User: What surface does this minibinder cover on its target, a DUF4166 domain-containing protein from Actinomycetes?

Target: MSGHDVWIMRFHLGDRPVTATGTLDVHRGARWPARVLAAALRLPATGTEVPLRVRIERSPTGGELWARDIGGRRLDSTQRRSGDVVTEIVGPVEIRMRLTVRLDHLEFTPIGGTLRIGPVRIPLPRALAPHTSAVATVGPTDRSTFEVDARIWVPSVGLLLAYRGHVHEEEAGDG

Starting binder: MKMIITVDGAEFEVIMRRRKDDPNVYTVEIKFPSGRSYEFRLDNPRDIRAFQDAMANGNEERVFLFLAQVLFAQ

A model of the two together, with the target as the first chain:
Amino acid sequence: MSGHDVWIMRFHLGDRPVTATGTLDVHRGARWPARVLAAALRLPATGTEVPLRVRIERSPTGGELWARDIGGRRLDSTQRRSGDVVTEIVGPVEIRMRLTVRLDHLEFTPIGGTLRIGPVRIPLPRALAPHTSAVATVGPTDRSTFEVDARIWVPSVGLLLAYRGHVHEEEAGDG
Amino acid sequence: MKMIITVDGAEFEVIMRRRKDDPNVYTVEIKFPSGRSYEFRLDNPRDIRAFQDAMANGNEERVFLFLAQVLFAQ
């Protein structure tokens, strides 16, 4: 079976870094506490056709490093897996999540988290932990393109960020 | 239930099993040639039946496309 037109599988099968680009429509949540939190976390600002560049590579520790540039804003994360638990680290925030697949979307449900401030580790209650719901669909006419739609919210605060758009592998010479 | 999928000459293994702690939930494990594995849960009966049918019928492409979407949405 040929999988070269589904680029994320090449990363998982071959461990070579991959770079993808695309555009997103980005929307911050409307509630003021959510907007303050999103700003503190340096999440992307609301905008249309915001350029996205993402590089995915294997972390030296065996996990995944996702380096994102969204409209000039860097959002890097590392991800590690143990069983059905995904641990994602973004800056000082570590969230352990369980991945459940439903018919039309993916749910990342937090099961624990930690905020690191220097040597101090503060547990995050679930009411303060981010939840993510995401759809990623292989493009109907171009299997090298993914259509994406994601929402990130904190139950006690509301929606932090929603985005949707298209992402495709960057070819050599896309200059 | 177990299936081997070959993509561009590489083989990876897909394993679907019912959880012991909740018989209404299944775990799907993806084992890559490197020894790394990824897991996720299926807890909707329609998704469980659809995935079981694809694996039982040996429909490698249908399983592959489903997994690619799961692996990308990170």
């Amino acid at each position: 079976m040929s999988g070269h037109d589904v680029w994320i599988m090449r990363f998982h099968l071959g461990d070579r870094p991959v770079t993808a680009t695309g555009t997103l429509d980005v929307h911050r949540g409307a509630r003021w506490p959510a907007r303050v939190l999103a700003a503190a976390l340096r999440l992307p600002a609301t905008g249309t056709e915001v350029p996205l560049r993402v590089r995915i590579e294997r972390s030296p520790t065996g996990g995944e490093l996702w380096a994102r540039d969204i409209g000039g804003r860097r959002l890097d994360s590392t991800q590690r897996r143990s069983g059905d638990v995904v641990t994602e680290i973004v800056g000082p925030v570590e969230i352990r999540m369980r991945l459940t697949v439903r018919l039309d979307h993916l749910e990342f449900t937090p099961i624990g988290g930690t905020l690191r401030i220097g040597p101090v580790r503060i547990p995050l209650p679930r009411a303060l932990a981010p939840h993510t719901s995401a759809v990623a669909t292989v493009g109907p006419t171009d299997r090298s393109t993914f259509e994406v739609d994601a929402r990130i919210w904190v139950p006690s605060v509301g929606l932090l960020l929603a985005y949707r758009g298209h992402v495709h592998e960057e070819e050599a010479g896309d200059g | 239930m177990k299936m081997i999928i070959t993509v561009d000459g590489a083989e990876f293994e897909v394993i679907m099993r019912r959880r012991k702690d909740d018989p209404n939930v299944y775990t799907v494990e993806i084992k890559f040639p490197s020894g790394r594995s990824y897991e996720f849960r299926l807890d909707n009966p329609r998704d469980i039946r659809a995935f079981q049918d694809a694996m039982a019928n040996g429909n490698e492409e249908r399983v592959f496309l489903f997994l690619a979407q799961v692996l990308f949405a990170q």

Expert: It covers the target's N-terminal helix around Met9, His12 and Leu13, a strand edge at Leu99 to Val101, and a largely hydrophobic recess lined by Trp7, Ala136 and Phe146. The binder's fourth strand pairs with that edge, and its second helix reaches into the recess. All structures and outcomes here come from prediction, with no measured affinities behind them.

User: How does the mutant with D8L, Q69E, A73P and Q74H fare?

Expert: It is computed to be unfavorable, so the start remains the working design. Binder Asp8 originally hydrogen-bonds to the target's N-terminal backbone, while Gln69, Ala73 and Gln74 meet target Ala136, Leu106 and Trp66, respectively. Proline may disturb the helix end, but the mutant has no reliable pose to show this.

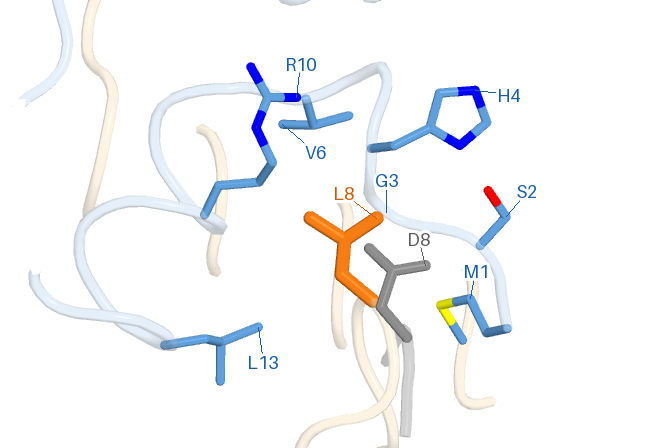
D8L is overlaid on the earlier pose near target Gly3 and His4, with the old side chain gray, the new one orange and target residues blue. These views use one predicted model apiece and draw its polar contacts as dashes; the text counts only contacts that most of the models share.

User: What about I5T, R19Y, D47L and L71I?

Expert: This set is also computed to be unfavorable. Its placement is uncertain, but leucine cannot reproduce binder Asp47's hydrogen bond to the backbone of target Leu103, and isoleucine reshapes the side chain facing target Met9 and His12. Binder Ile5 and Arg19 only graze the target.

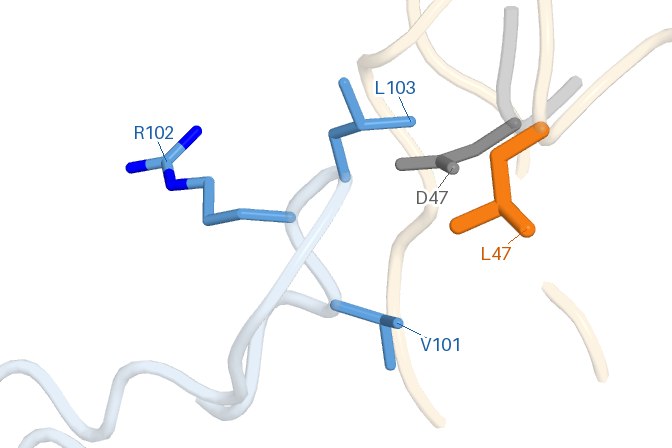
D47L is shown beside target Arg102 and Leu103.

User: And A10K, R62S, A68S and Q69N?

Expert: Together they are computed to be favorable, and this mutant becomes the working design. On the binder's second helix, Asn69 keeps glutamine's contacts with target Ala136 and Thr137 and adds a hydrogen bond to the Val138 backbone. Binder Ser68 meets target Val6, whereas alanine meets Met9. Binder Lys10 rests more fully on target Leu13, and position 62 has no lasting contact either way. The new bond may help, though no mutation is isolated.

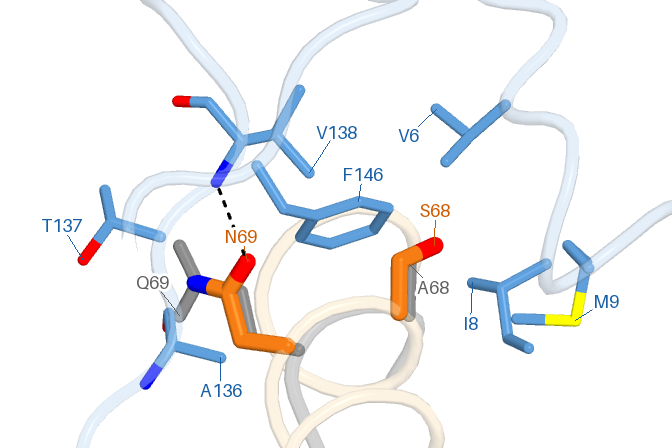
Q69N and A68S appear with target Val6, Met9, Ala136 and Val138.

User: What happens with E60Y, L65W, N69L and L71R?

Expert: The result is computed to be strongly unfavorable. All four lie on the second helix. Leucine cannot make binder Asn69's hydrogen bond, tryptophan adds bulk beside target Val138, and arginine brings charge toward target Met9. Without a dependable pose, these are only possible causes.

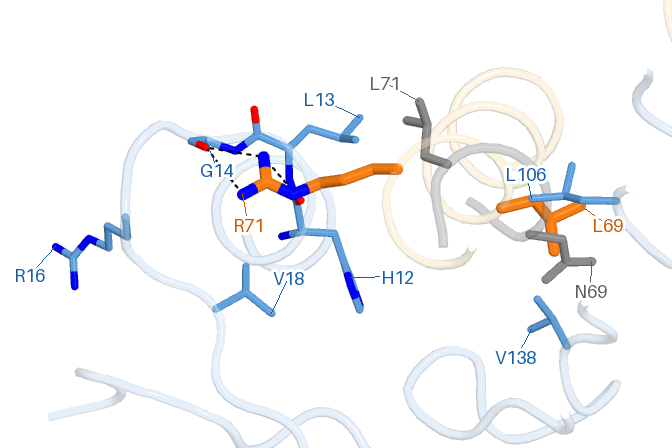
L71R and N69L are drawn with target His12, Leu13 and Val138.

User: How about D8F, F12E, Y38W and D43Y?

Expert: These too are computed to be strongly unfavorable, with no clear docking position. In the working design, Phe12 covers target Met9 and Leu13, Tyr38 hydrogen-bonds to target His12 and Glu64, and Asp43 forms a salt bridge with target Arg102. The mutations remove the ring, hydroxyl and charge that plausibly suit those partners.

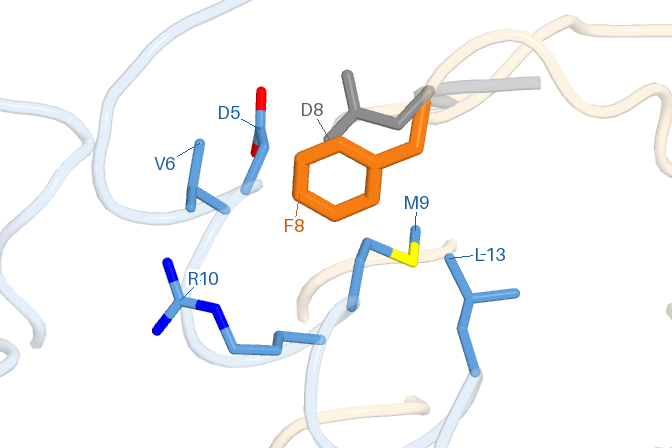
D8F is shown near target Asp5, Val6 and Arg10.

User: What does L71Y do alone?

Expert: By itself it is computed to be strongly unfavorable. Binder Leu71 nestles against target Met9 and His12, and with tyrosine the complex cannot be placed reliably. The site probably lacks room for a large ring with a polar tip.

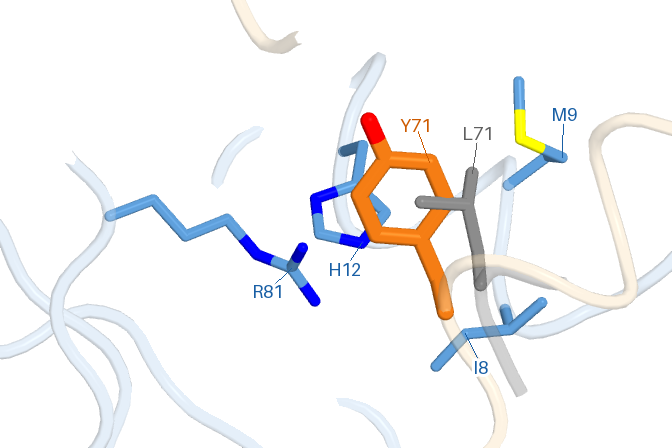
L71Y appears among target Ile8, Met9, His12 and Arg81.

User: And F40Y, D47T, E60D and L71Y together?

Expert: That combination is computed to be highly unfavorable, and its pose is unresolved. F40Y adds a hydroxyl where the binder meets the hydrophobic target residues Leu99 and Val101, and D47T alters the partner of target Leu103. L71Y could account for the loss alone, however.

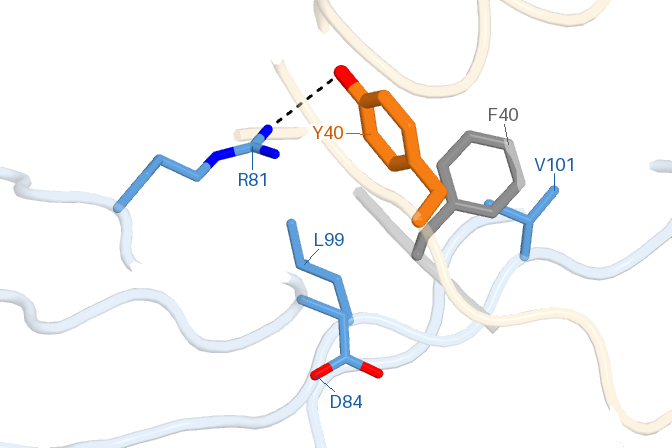
F40Y is drawn beside target Leu99 and Val101.

User: What about E60W?

Expert: It is computed to be unfavorable. Binder Glu60, on the second helix, hardly reaches target Met1, whereas tryptophan lies against it, and binder Phe64 gains contact with target Gly3. These added contacts do not explain the decline.

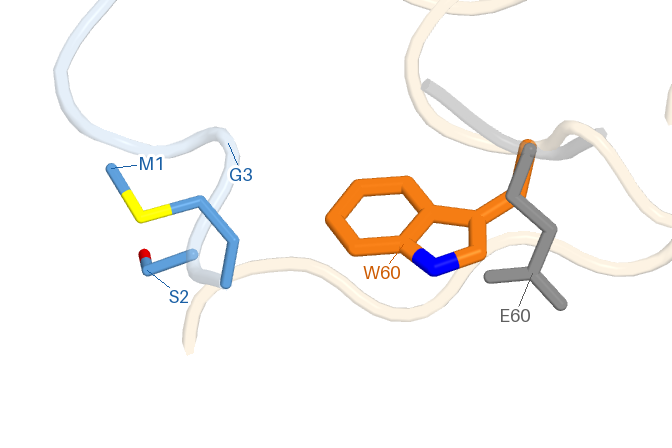
E60W is shown with target Met1, Ser2 and Gly3.

User: How do I5D, E61A, S68W and L71H fare?

Expert: As a group they are computed to be strongly unfavorable. Alanine removes binder Glu61's salt bridge to target Arg143, tryptophan may crowd target Val6, and histidine makes binder position 71 more polar. No trustworthy pose separates these possibilities.

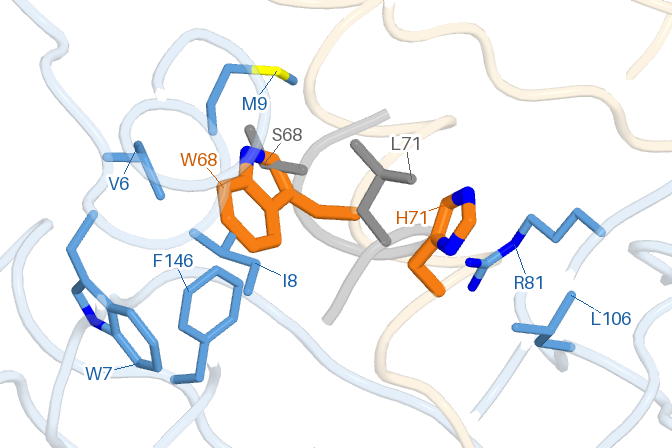
S68W and L71H are overlaid on the earlier pose near target Val6, Met9 and Phe146.

User: What is the effect of F64L?

Expert: The swap is computed to be unfavorable. From the second helix, binder Phe64 spans target Met1, His4, Val6 and Met9, while leucine reaches only Val6 and Met9. The broad ring seems better suited to covering the target's N-terminal segment.

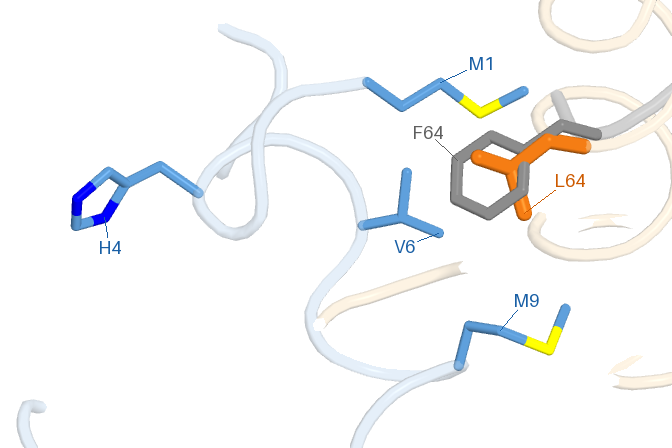
F64L appears with target Met1, His4, Val6 and Met9.

User: And R36E, F40Y, E61L and L71Y?

Expert: This mutant is computed to be very unfavorable, with uncertain placement. It gives up the charges that pair binder Arg36 with target Asp15 and binder Glu61 with target Arg143. Because it also contains L71Y, the value of those salt bridges stays unknown.

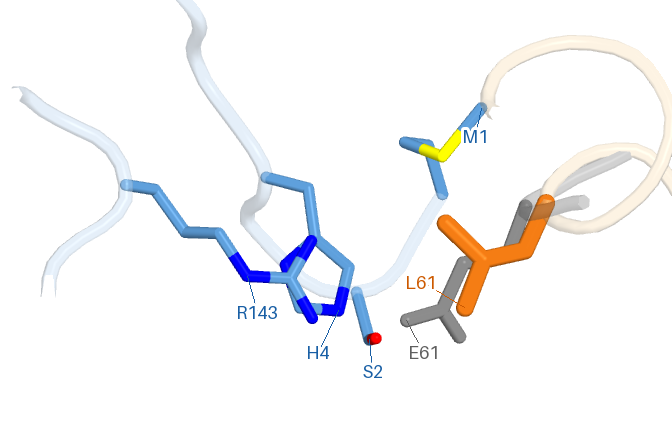
E61L is overlaid on the earlier pose near target His4 and Arg143.

User: What about R19Y, R41N, N44F and L71Q?

Expert: Again the outcome is computed to be strongly unfavorable. Asparagine cannot keep binder Arg41's salt bridge with target Asp84, phenylalanine enlarges a loop residue touching target Leu103, and glutamine offers target Met9 a polar amide. Any of these might contribute, but the pose is too uncertain to tell.

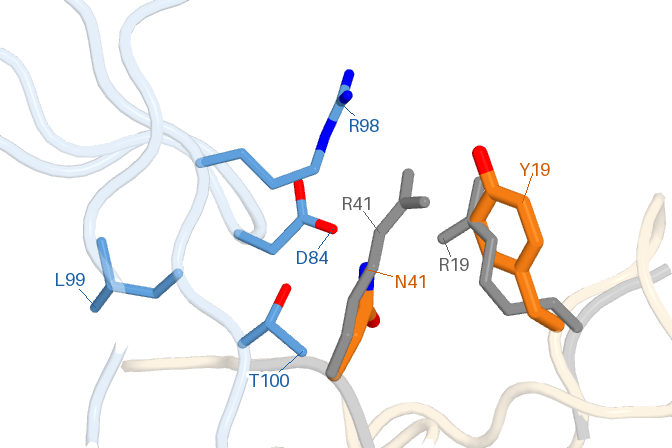
R41N and R19Y are overlaid on the earlier pose beside target Asp84 and Arg98.

User: How does R41Y do?

Expert: Tyrosine there is computed to be unfavorable. Binder Arg41, on the fourth strand, pairs its backbone with target Leu99 and Val101 and its charge with Asp84. Tyrosine trades the salt bridge for a hydrogen bond and loses both the Leu99 backbone bond and contact with target Thr100. Looser strand pairing and the lost attraction may outweigh any relief from the nearby positive charge of target Arg98.

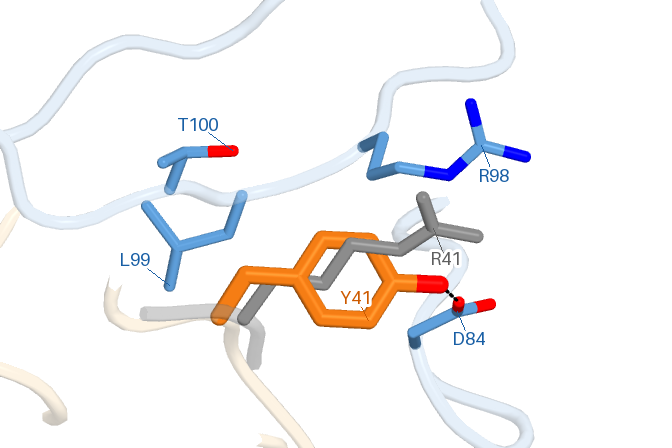
R41Y is shown with target Asp84, Arg98, Leu99 and Thr100.

User: And E39N?

Expert: It is computed to be about neutral, so the working design keeps Glu39. On the same strand, asparagine still touches target Gly83 and Asp84, removes a like charge beside Asp84 and hydrogen-bonds to the Gly83 backbone. Why that brings no gain is unclear from the contacts.

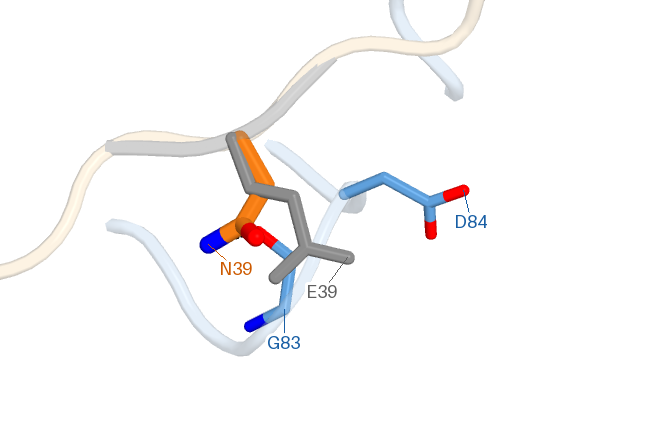
E39N is drawn beside target Gly83 and Asp84.

User: What happens with F72V?

Expert: This mutation is computed to be strongly favorable and joins the working design. Near the end of the second helix, valine retains phenylalanine's contacts with target Trp7, Ile8, Ala136 and Phe146 but no longer reaches Val148 or Val167. Meanwhile, binder Thr6 gains a backbone hydrogen bond with target Met1, and binder Val7 settles against target Met1 and Gly3. The smaller side chain may let the whole binder seat more comfortably.

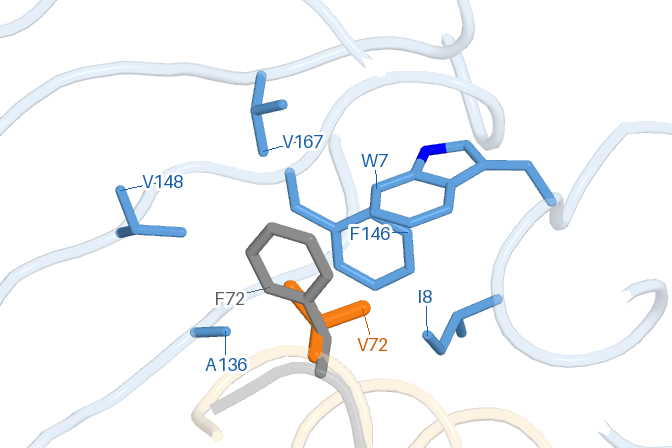
F72V appears among target Trp7, Ile8, Ala136, Phe146, Val148 and Val167.

User: How about D8T, R36Y, A73W and Q74W?

Expert: They are computed to be strongly unfavorable and are not kept. At the binder's tip, Trp73 exchanges target Ala134 and Val135 for Gln79 and Phe108, while Trp74 reaches target Val54, Val148 and Val167 but loses glutamine's hydrogen bond to Arg81. Binder Thr8 loses the bonds to the target's N-terminal backbone, and binder Tyr36 lacks the salt bridge to target Asp15. The added hydrophobic contact may not repay those polar losses.

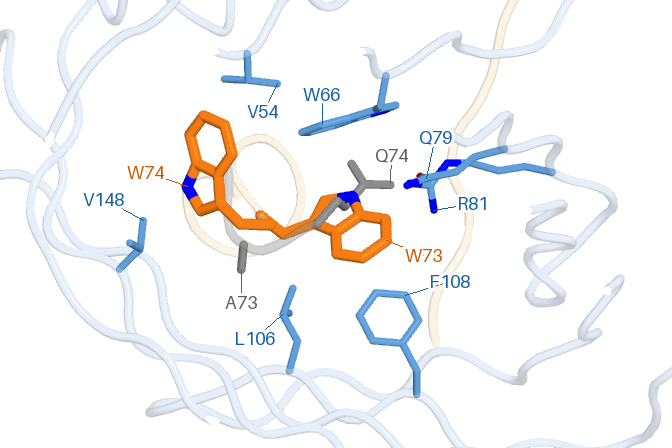
Q74W and A73W are shown with target Trp66, Gln79, Phe108 and Val148.

User: Which design is best overall?

Expert: The one carrying A10K, R62S, A68S, Q69N and F72V is computed to be far more favorable than the start, with a confidently predicted interface.

Final binder: MKMIITVDGKEFEVIMRRRKDDPNVYTVEIKFPSGRSYEFRLDNPRDIRAFQDAMANGNEESVFLFLSNVLVAQ

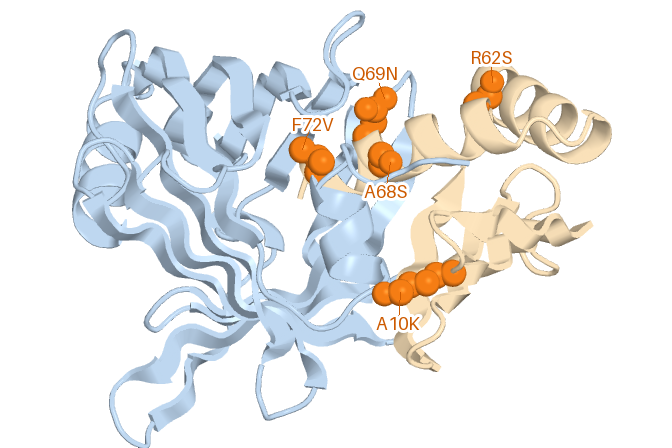
The final complex shows the target in pale blue and the binder in pale orange, with side chains changed from the start as orange spheres.

User: What does this target want from a binder?

Expert: The predictions favor carefully sized hydrophobic side chains on the binder's second helix: a broad ring at 64 over the target's N-terminus, leucine at 71 against target Met9 and His12, and compact valine at 72. They also favor arginine at 41, pairing with the target's strand edge and Asp84. Single mutations support each of these choices.

Support is less direct for binder Asn69, Asp8 and Tyr38 as hydrogen-bonding partners, Phe12 and Phe40 as hydrophobic cover, and Arg36 and Asp43 in salt bridges, since these change only in groups. Position 39 accepts glutamate or asparagine.

The predictions disfavor tyrosine at 41 or 71, leucine at 64 and tryptophan at 60, and every mutant that replaces Leu71 fares worse. Extra bulk should not be expected to strengthen binding merely because it touches more of the target.